The target is a DUF86 domain-containing protein, and the sequence used here may represent one domain of it.

Target sequence: MYYVNREQIMQRLAAIPETVDAFEHLSREWDGTLLQGLAQERALHLAIESVTDVGSCLIDGFLMRDASSYSDIIEIIRDEGVIGSDLAEPLLLLVALRRPLVQEYYAWRRRELHPLTARLGPLLVQFRDEVERYLEREL

The starting design is a minibinder of 67 residues: NRELAERAAAINEELQGVDKDDEDWFARKAAIKERLRKVLAAMARRGVDIPIVRLYKVQKEHYGWPD

Modelled complex:
Amino acid sequence: MYYVNREQIMQRLAAIPETVDAFEHLSREWDGTLLQGLAQERALHLAIESVTDVGSCLIDGFLMRDASSYSDIIEIIRDEGVIGSDLAEPLLLLVALRRPLVQEYYAWRRRELHPLTARLGPLLVQFRDEVERYLEREL
Amino acid sequence: NRELAERAAAINEELQGVDKDDEDWFARKAAIKERLRKVLAAMARRGVDIPIVRLYKVQKEHYGWPD
Repeated sequence: MYYVNREQIMQRLAAIPETVDAFEHLSREWDGTLLQGLAQERALHLAIESVTDVGSCLIDGFLMRDASSYSDIIEIIRDEGVIGSDLAEPLLLLVALRRPLVQEYYAWRRRELHPLTARLGPLLVQFRDEVERYLEREL
Repeated sequence: NRELAERAAAINEELQGVDKDDEDWFARKAAIKERLRKVLAAMARRGVDIPIVRLYKVQKEHYGWPD
């Protein structure tokens, strides 16, 4: 009897390619406009939600230890061998942006390119690949 | 044995229904998972097959929890 919700995981992973395209465009052609700033905020938020939703599905489906925060989600899936430490470090920085983006949106420096925006395209591809590899290995 | 497996499946569906928008969803999920762990432990003690590959690295004796 398997309790892993593969359908939910694959739905979230299927959203990654468009988010990657957004990060690559924003990084390559950043112009400091309001519209690009809003696009960056939404892309960062989508990346956070996709990674943490997938991580939560894995934690629940494989009955890993309980998470008490979004950063715990990343640490748990690292500890369980879903992702390596090299991927976990930038993802911890990413999920830390959730509060600024969601709860403190009025203070976000909207016209500035965030350092993670230039890094997240390849990192999200790596995340998808490592999650898919884990599922193939463990299921 | 079938009744325990059905309880485990029902608890797992409850777990997957916890909404991320709930402020205390981490705590709610932890409480549901504890109930599931108890059912899975009971299944292990009765020798019922647990198909989850990495459930706490359960030993060949599925009770007593040795590492």

The site on the target combines helical residues, including the acidic E49, D53, D60 and E80 and the aromatic F62 and Y70, with loop residues near the N terminus (Y2, Y3, N5) and from L63 to S69. Every structure and every effect on binding described here is computed, not measured. Each variant is made from the best design so far, the incumbent, and compared with it. Mutations always refer to the binder.

## Variant 1: I50E/Q59M

I50 lies in a loop and Q59 in helix 3. Neither has assignable contacts, because the starting design cannot be placed reliably on the target. Predicted affinity rises sharply, and the variant becomes the incumbent. M59 rests against target L63, while E50 finds no consistent partner. A hydrophobic side chain plausibly suits that leucine better than an amide does, although either mutation could contribute.

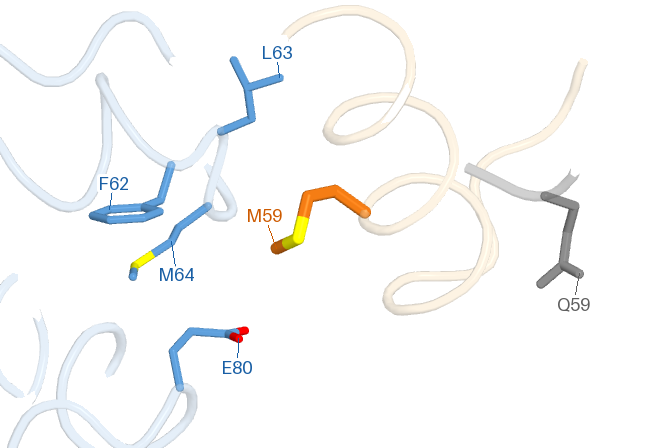
Q59M near target F62, L63, M64 and E80, with the old binder superimposed on the new pose (old side chain gray, new orange, target residues blue). In every panel, a dashed line is a polar contact in that particular model; the description keeps to bonds found in a majority of the models.

## Variant 2: L36M/Y56V

L36 in helix 2 lies against target Y3, and Y56 in helix 3 grazes target L63. Predicted binding is much weaker, so the incumbent stays. The binder no longer has a dependable placement, perhaps because these side chains help hold its helices in shape.

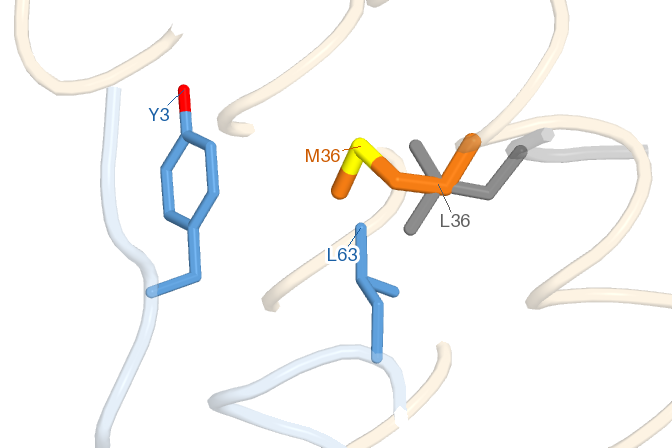
L36M beside target Y3 and L63.

## Variant 3: N12E/L15V

In helix 1, N12 contacts target Y3 and L15 contacts target D60. The pair of mutations is computed to be unfavorable. Both new residues keep those partners, but binder K33 loses its hydrogen bond to the target M64 backbone, and binder L36 leaves target Y3. A small shift across the interface may be responsible.

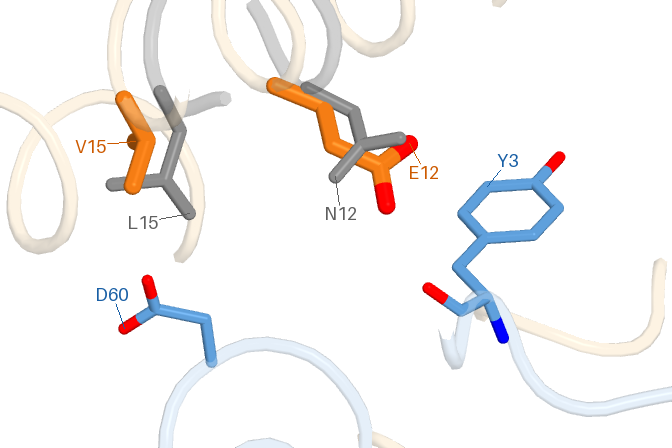
N12E and L15V with target Y3 and D60.

## Variant 4: L40N/W65T

L40 in helix 2 and the loop residue W65 each brush target L63. Predicted affinity falls steeply, and no reliable complex emerges. Such light contacts hardly explain the loss, though replacing large hydrophobic residues with polar ones may disturb the binder's own packing.

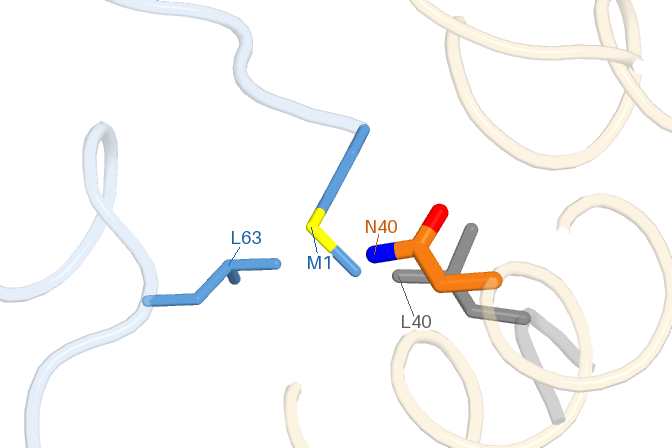
L40N near target M1 and L63.

## Variant 5: K20V/W25F

The loop residue K20 forms salt bridges with target E49 and D53 and a hydrogen bond with target T52. W25 in helix 2 lies against target Y70 and hydrogen-bonds to it. Predicted binding is essentially unchanged, and the incumbent is retained. V20 only skims target Y70, and F25 target S56. The lost polar contacts may be worth little, as often happens when water competes for them.

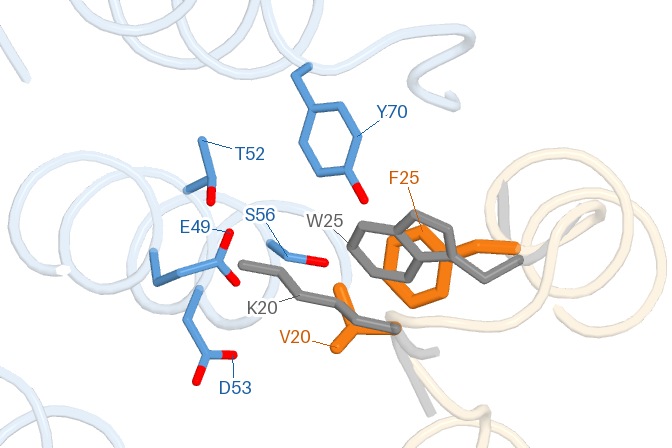
K20V and W25F with target E49, T52, D53, S56 and Y70.

## Variant 6: K33I/P51K

K33 in helix 2 forms salt bridges with target D60 and D66 and hydrogen-bonds to the target M64 backbone. P51 in helix 3 touches target M1. The mutations are predicted to impair binding severely, leaving the binder's position uncertain. Isoleucine cannot satisfy an acidic site, and losing proline may also alter the start of helix 3.

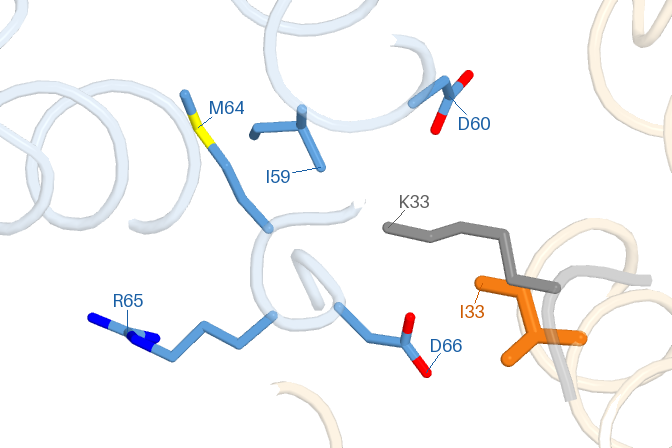
K33I among target I59, D60, M64, R65 and D66.

## Variant 7: W25M/P51W

These mutations replace the tryptophan that hydrogen-bonds to target Y70 and the proline beside target M1. The result is computed to be highly unfavorable, with no well-defined complex. Variant 5 gives up the same hydrogen bond without net cost, so suspicion falls on losing either the proline or the aromatic ring at position 25.

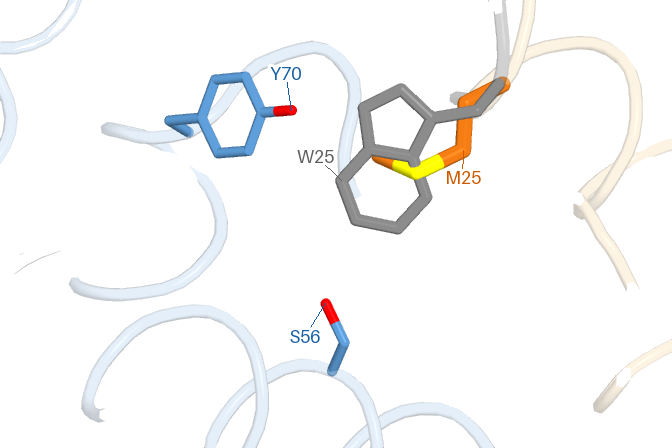
W25M beside target S56 and Y70.

## Variant 8: L15V/Y63R

L15 contacts target D60. Y63 in helix 3 lies along target M64 and R65, hydrogen-bonding to the latter's backbone and to target E80. Predicted affinity falls. R63 forms a salt bridge with target E80 but loses the tyrosine's other contacts. Charge may be a poor substitute for the ring, although L15V, shared with variant 3, could also account for the decline.

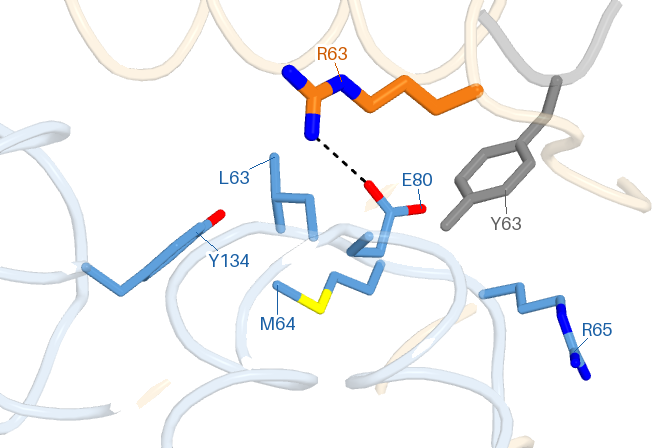
Y63R with target L63, M64, R65, E80 and Y134.

## Variant 9: L36I/L40N

Along helix 2, L36 meets target Y3 and L40 just reaches target L63. Predicted binding is far weaker. I36 still meets target Y3, and N40 sits at the edge of target Y3 and L63, so the contacts explain little. Both variants carrying L40N fare badly, suggesting that this position needs a nonpolar residue, though neither isolates it.

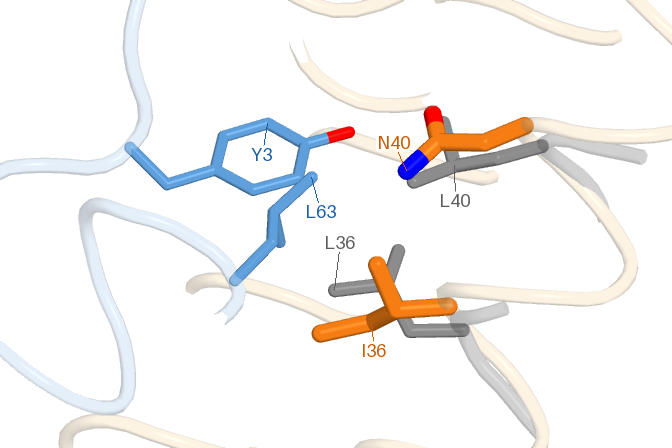
L36I and L40N with target Y3 and L63.

## Variant 10: I52M/L55Y

In helix 3, I52 sits against target Y3 and L63, and L55 nestles among target Y2, F62 and L63. The change is predicted to impair binding. M52 retains target Y3, and Y55 retains target F62 while adding a hydrogen bond to the target E138 backbone. Both lose target L63, so the original aliphatic shapes probably fit this patch better.

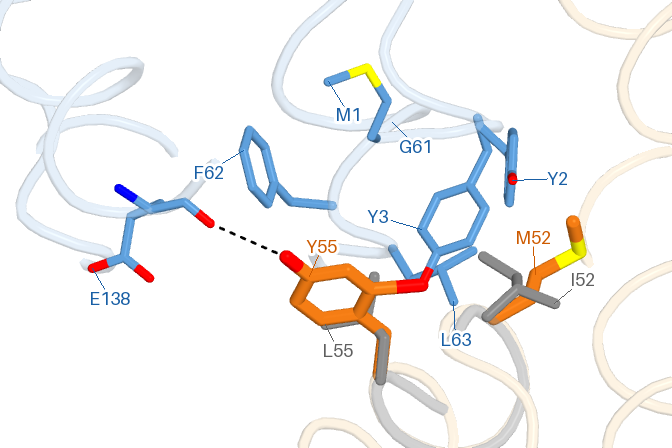
L55Y and I52M with target M1, Y2, Y3, G61, F62, L63 and E138.

## Variant 11: K29Y/M59L

K29 in helix 2 forms a salt bridge with target D60, and M59 contacts target L63. Predicted affinity drops sharply, and the binder cannot be positioned with confidence. Exchanging a positive charge for a bulky ring is a likely cause, but the branched leucine may contribute.

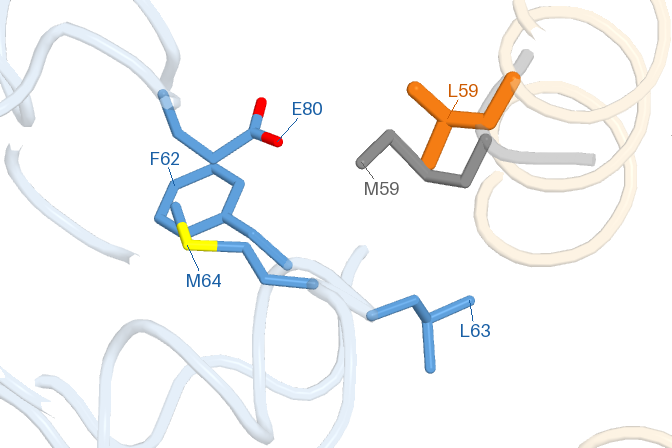
M59L near target F62, L63, M64 and E80, with the variant superimposed on the earlier design's pose.

## Variant 12: N12L/K33R

N12 touches target Y3, while K33 bridges target D60 and D66. Predicted affinity holds about level, and neither mutation is adopted here. L12 keeps its partner, and R33 preserves the salt bridges and backbone hydrogen bond, so arginine appears an adequate replacement. Elsewhere, binder L36 and I52 lose contact with target Y3 and L63, respectively.

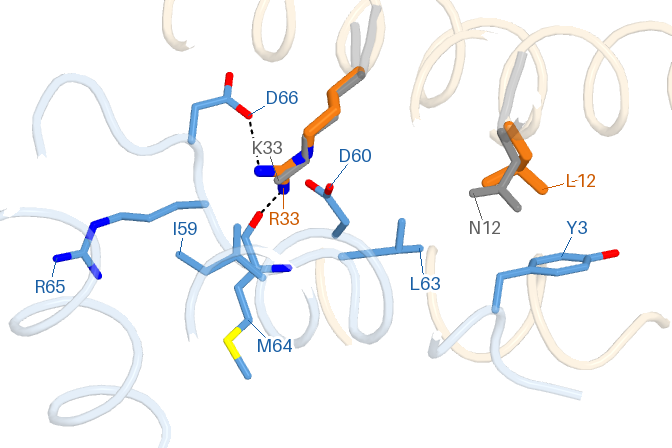
K33R and N12L with target Y3, I59, D60 and L63 through D66.

## Variant 13: K29R/H62F

K29 pairs with target D60, and H62 in helix 3 hydrogen-bonds to target E80. This combination is computed to be unfavorable. R29 maintains the salt bridge, but F62 makes only glancing contact with target E80, and binder W25 loses its hydrogen bond to target Y70. A nonpolar ring facing a carboxylate may be the main cost.

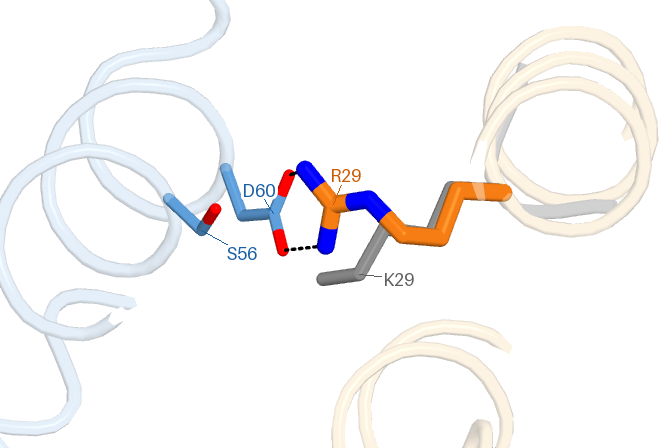
K29R beside target S56 and D60.

## Variant 14: K33H/M59L

K33 engages target D60, D66 and the M64 backbone, while M59 rests on target L63. Predicted binding is weaker. L59 keeps its contact, but H33 offers the aspartates hydrogen bonds in place of salt bridges and misses the backbone. Histidine, shorter and mostly neutral, probably suits this site less well.

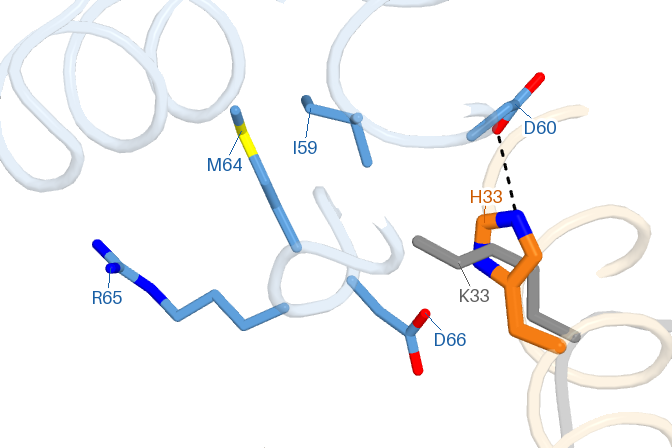
K33H among target I59, D60, M64, R65 and D66.

## Variant 15: K20D/K29L

Both lysines face acids: K20 pairs with target E49 and D53, and K29 with target D60. A large fall in predicted affinity follows. D20 now sits close to carboxylates, and L29 merely brushes target S56. Since valine at position 20 is tolerated in variant 5, charge repulsion probably compounds the lost salt bridge at position 29.

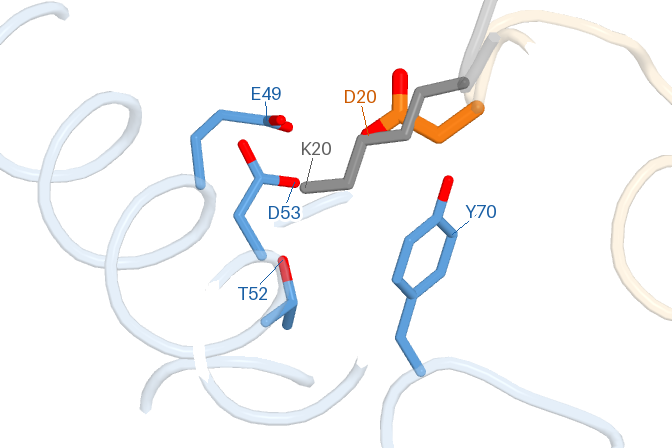
K20D with target E49, T52, D53 and Y70.

## Variant 16: Q16N/K29Q

Q16 in helix 1 hydrogen-bonds to target N5, and K29 offsets the charge of target D60. The mutations are predicted to impair binding. The shorter N16 scarcely reaches target N5 and Q8, while Q29 hydrogen-bonds to target S56 and D60. Lost reach, lost charge or both could explain the result.

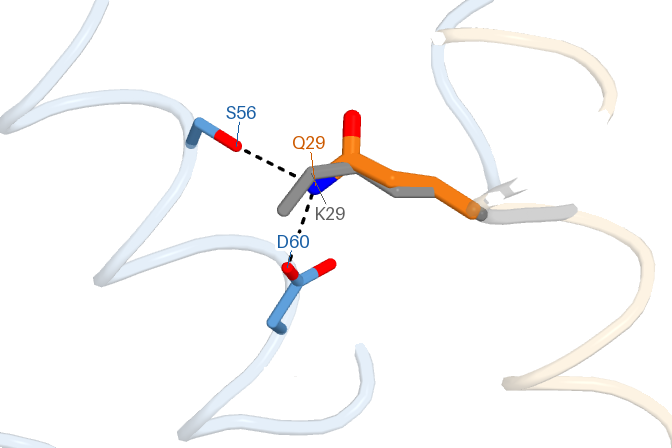
K29Q beside target S56 and D60.

## Variant 17: K29L/L55W

K29 supplies a salt bridge to target D60, and L55 fits against target Y2, F62 and L63. Predicted affinity falls. W55 keeps those neighbors and adds a hydrogen bond to the target F62 backbone, but L29 only grazes target S56 and D60. The missing positive charge is again a plausible cause.

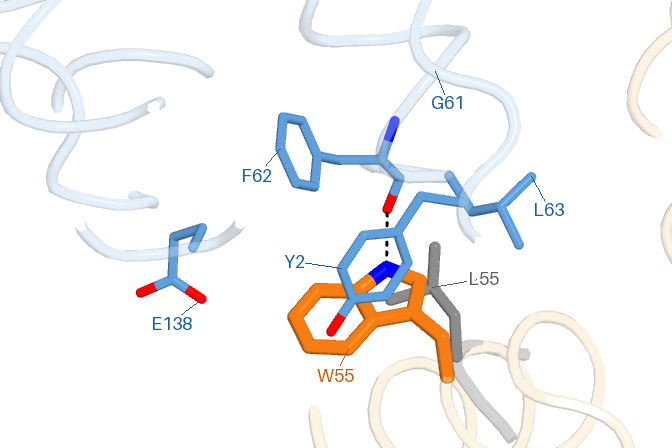
L55W with target Y2, G61, F62, L63 and E138.

## Variant 18: K33R/E61A

K33 links target D60, D66 and the M64 backbone, whereas E61 in helix 3 has no persistent target contact. Predicted binding is stronger, and this variant becomes the incumbent. R33 keeps those links, lies against target I59 and hydrogen-bonds to its backbone. Binder L40 settles onto target L63, and A61 has no regular partner. Arginine's broad guanidinium group may satisfy more acceptors, but K33R brings no net gain in variant 12. Either N12L masks a benefit there, or E61A helps here, perhaps by reducing negative charge near an acidic target.

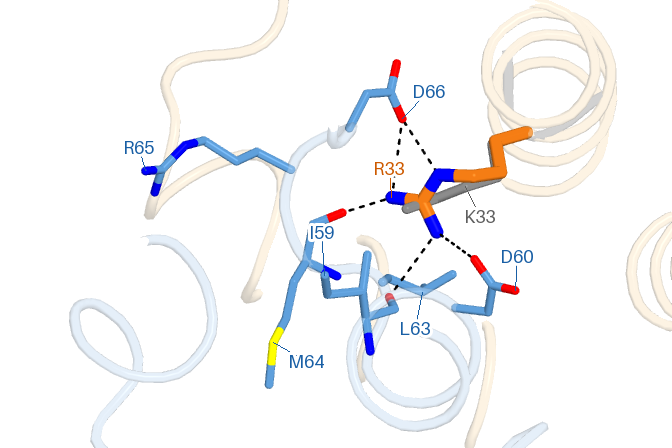
K33R among target I59, D60 and L63 through D66.

## Variant 19: A30G/R33Y

In helix 2, A30 touches target D66, and R33 pairs with target D60 and D66. The change is computed to be strongly unfavorable. Y33 keeps the hydrogen bonds to the target I59 and M64 backbone but forms no salt bridges, and G30 hardly meets target D66. Backbone bonds alone seem insufficient, although glycine may also destabilize the helix.

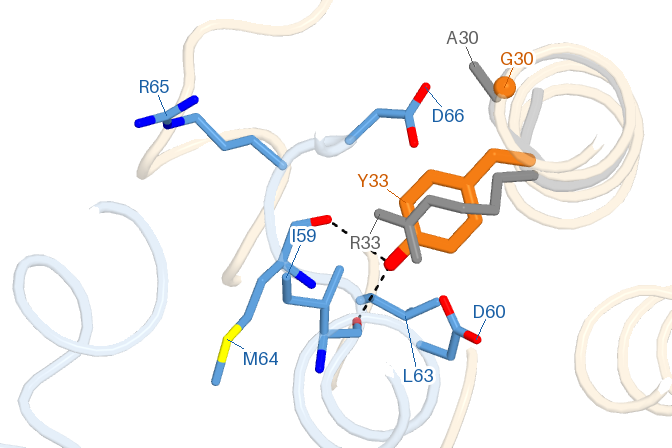
R33Y and A30G with target I59, D60 and L63 through D66.

## The resulting design

Variant 18 is the best design overall. It carries K33R/I50E/Q59M/E61A relative to the start, with a confidently modelled interface and far stronger predicted binding.

Final sequence: NRELAERAAAINEELQGVDKDDEDWFARKAAIRERLRKVLAAMARRGVDEPIVRLYKVMKAHYGWPD

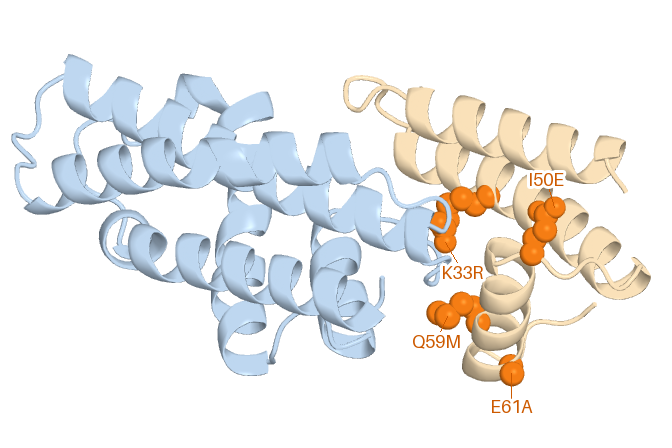
The whole final complex, with the target pale blue, the binder pale orange and side chains that differ from the start as orange spheres.

## What the target asks of a binder

The predictions favor long, positively charged side chains on helix 2: lysine at position 29 facing target D60, and arginine or lysine at 33, reaching target D60, D66 and the nearby backbone. Every variant that removes either charge has weaker predicted binding, although each carries a second mutation.

They also favor a hydrophobic surface over target Y2, Y3, F62 and L63, supplied by binder L36, L40, P51, I52, L55 and M59. Around it, binder H62 and Y63 offer hydrogen bonds to target E80, and binder Q16 to target N5. The aromatic binder residues W25 and F26 cover target Y70, and binder R37 pairs with target D66, though F26 and R37 are untested.

The changes to avoid, by these predictions, are neutral residues at binder positions 29 and 33, an acid at 20, a polar residue at 40 and loss of the proline at 51. Variants with larger rings at 55 gain a hydrogen bond yet lose predicted affinity, so a new contact should always be weighed against the charge pairing and packing given up alongside it.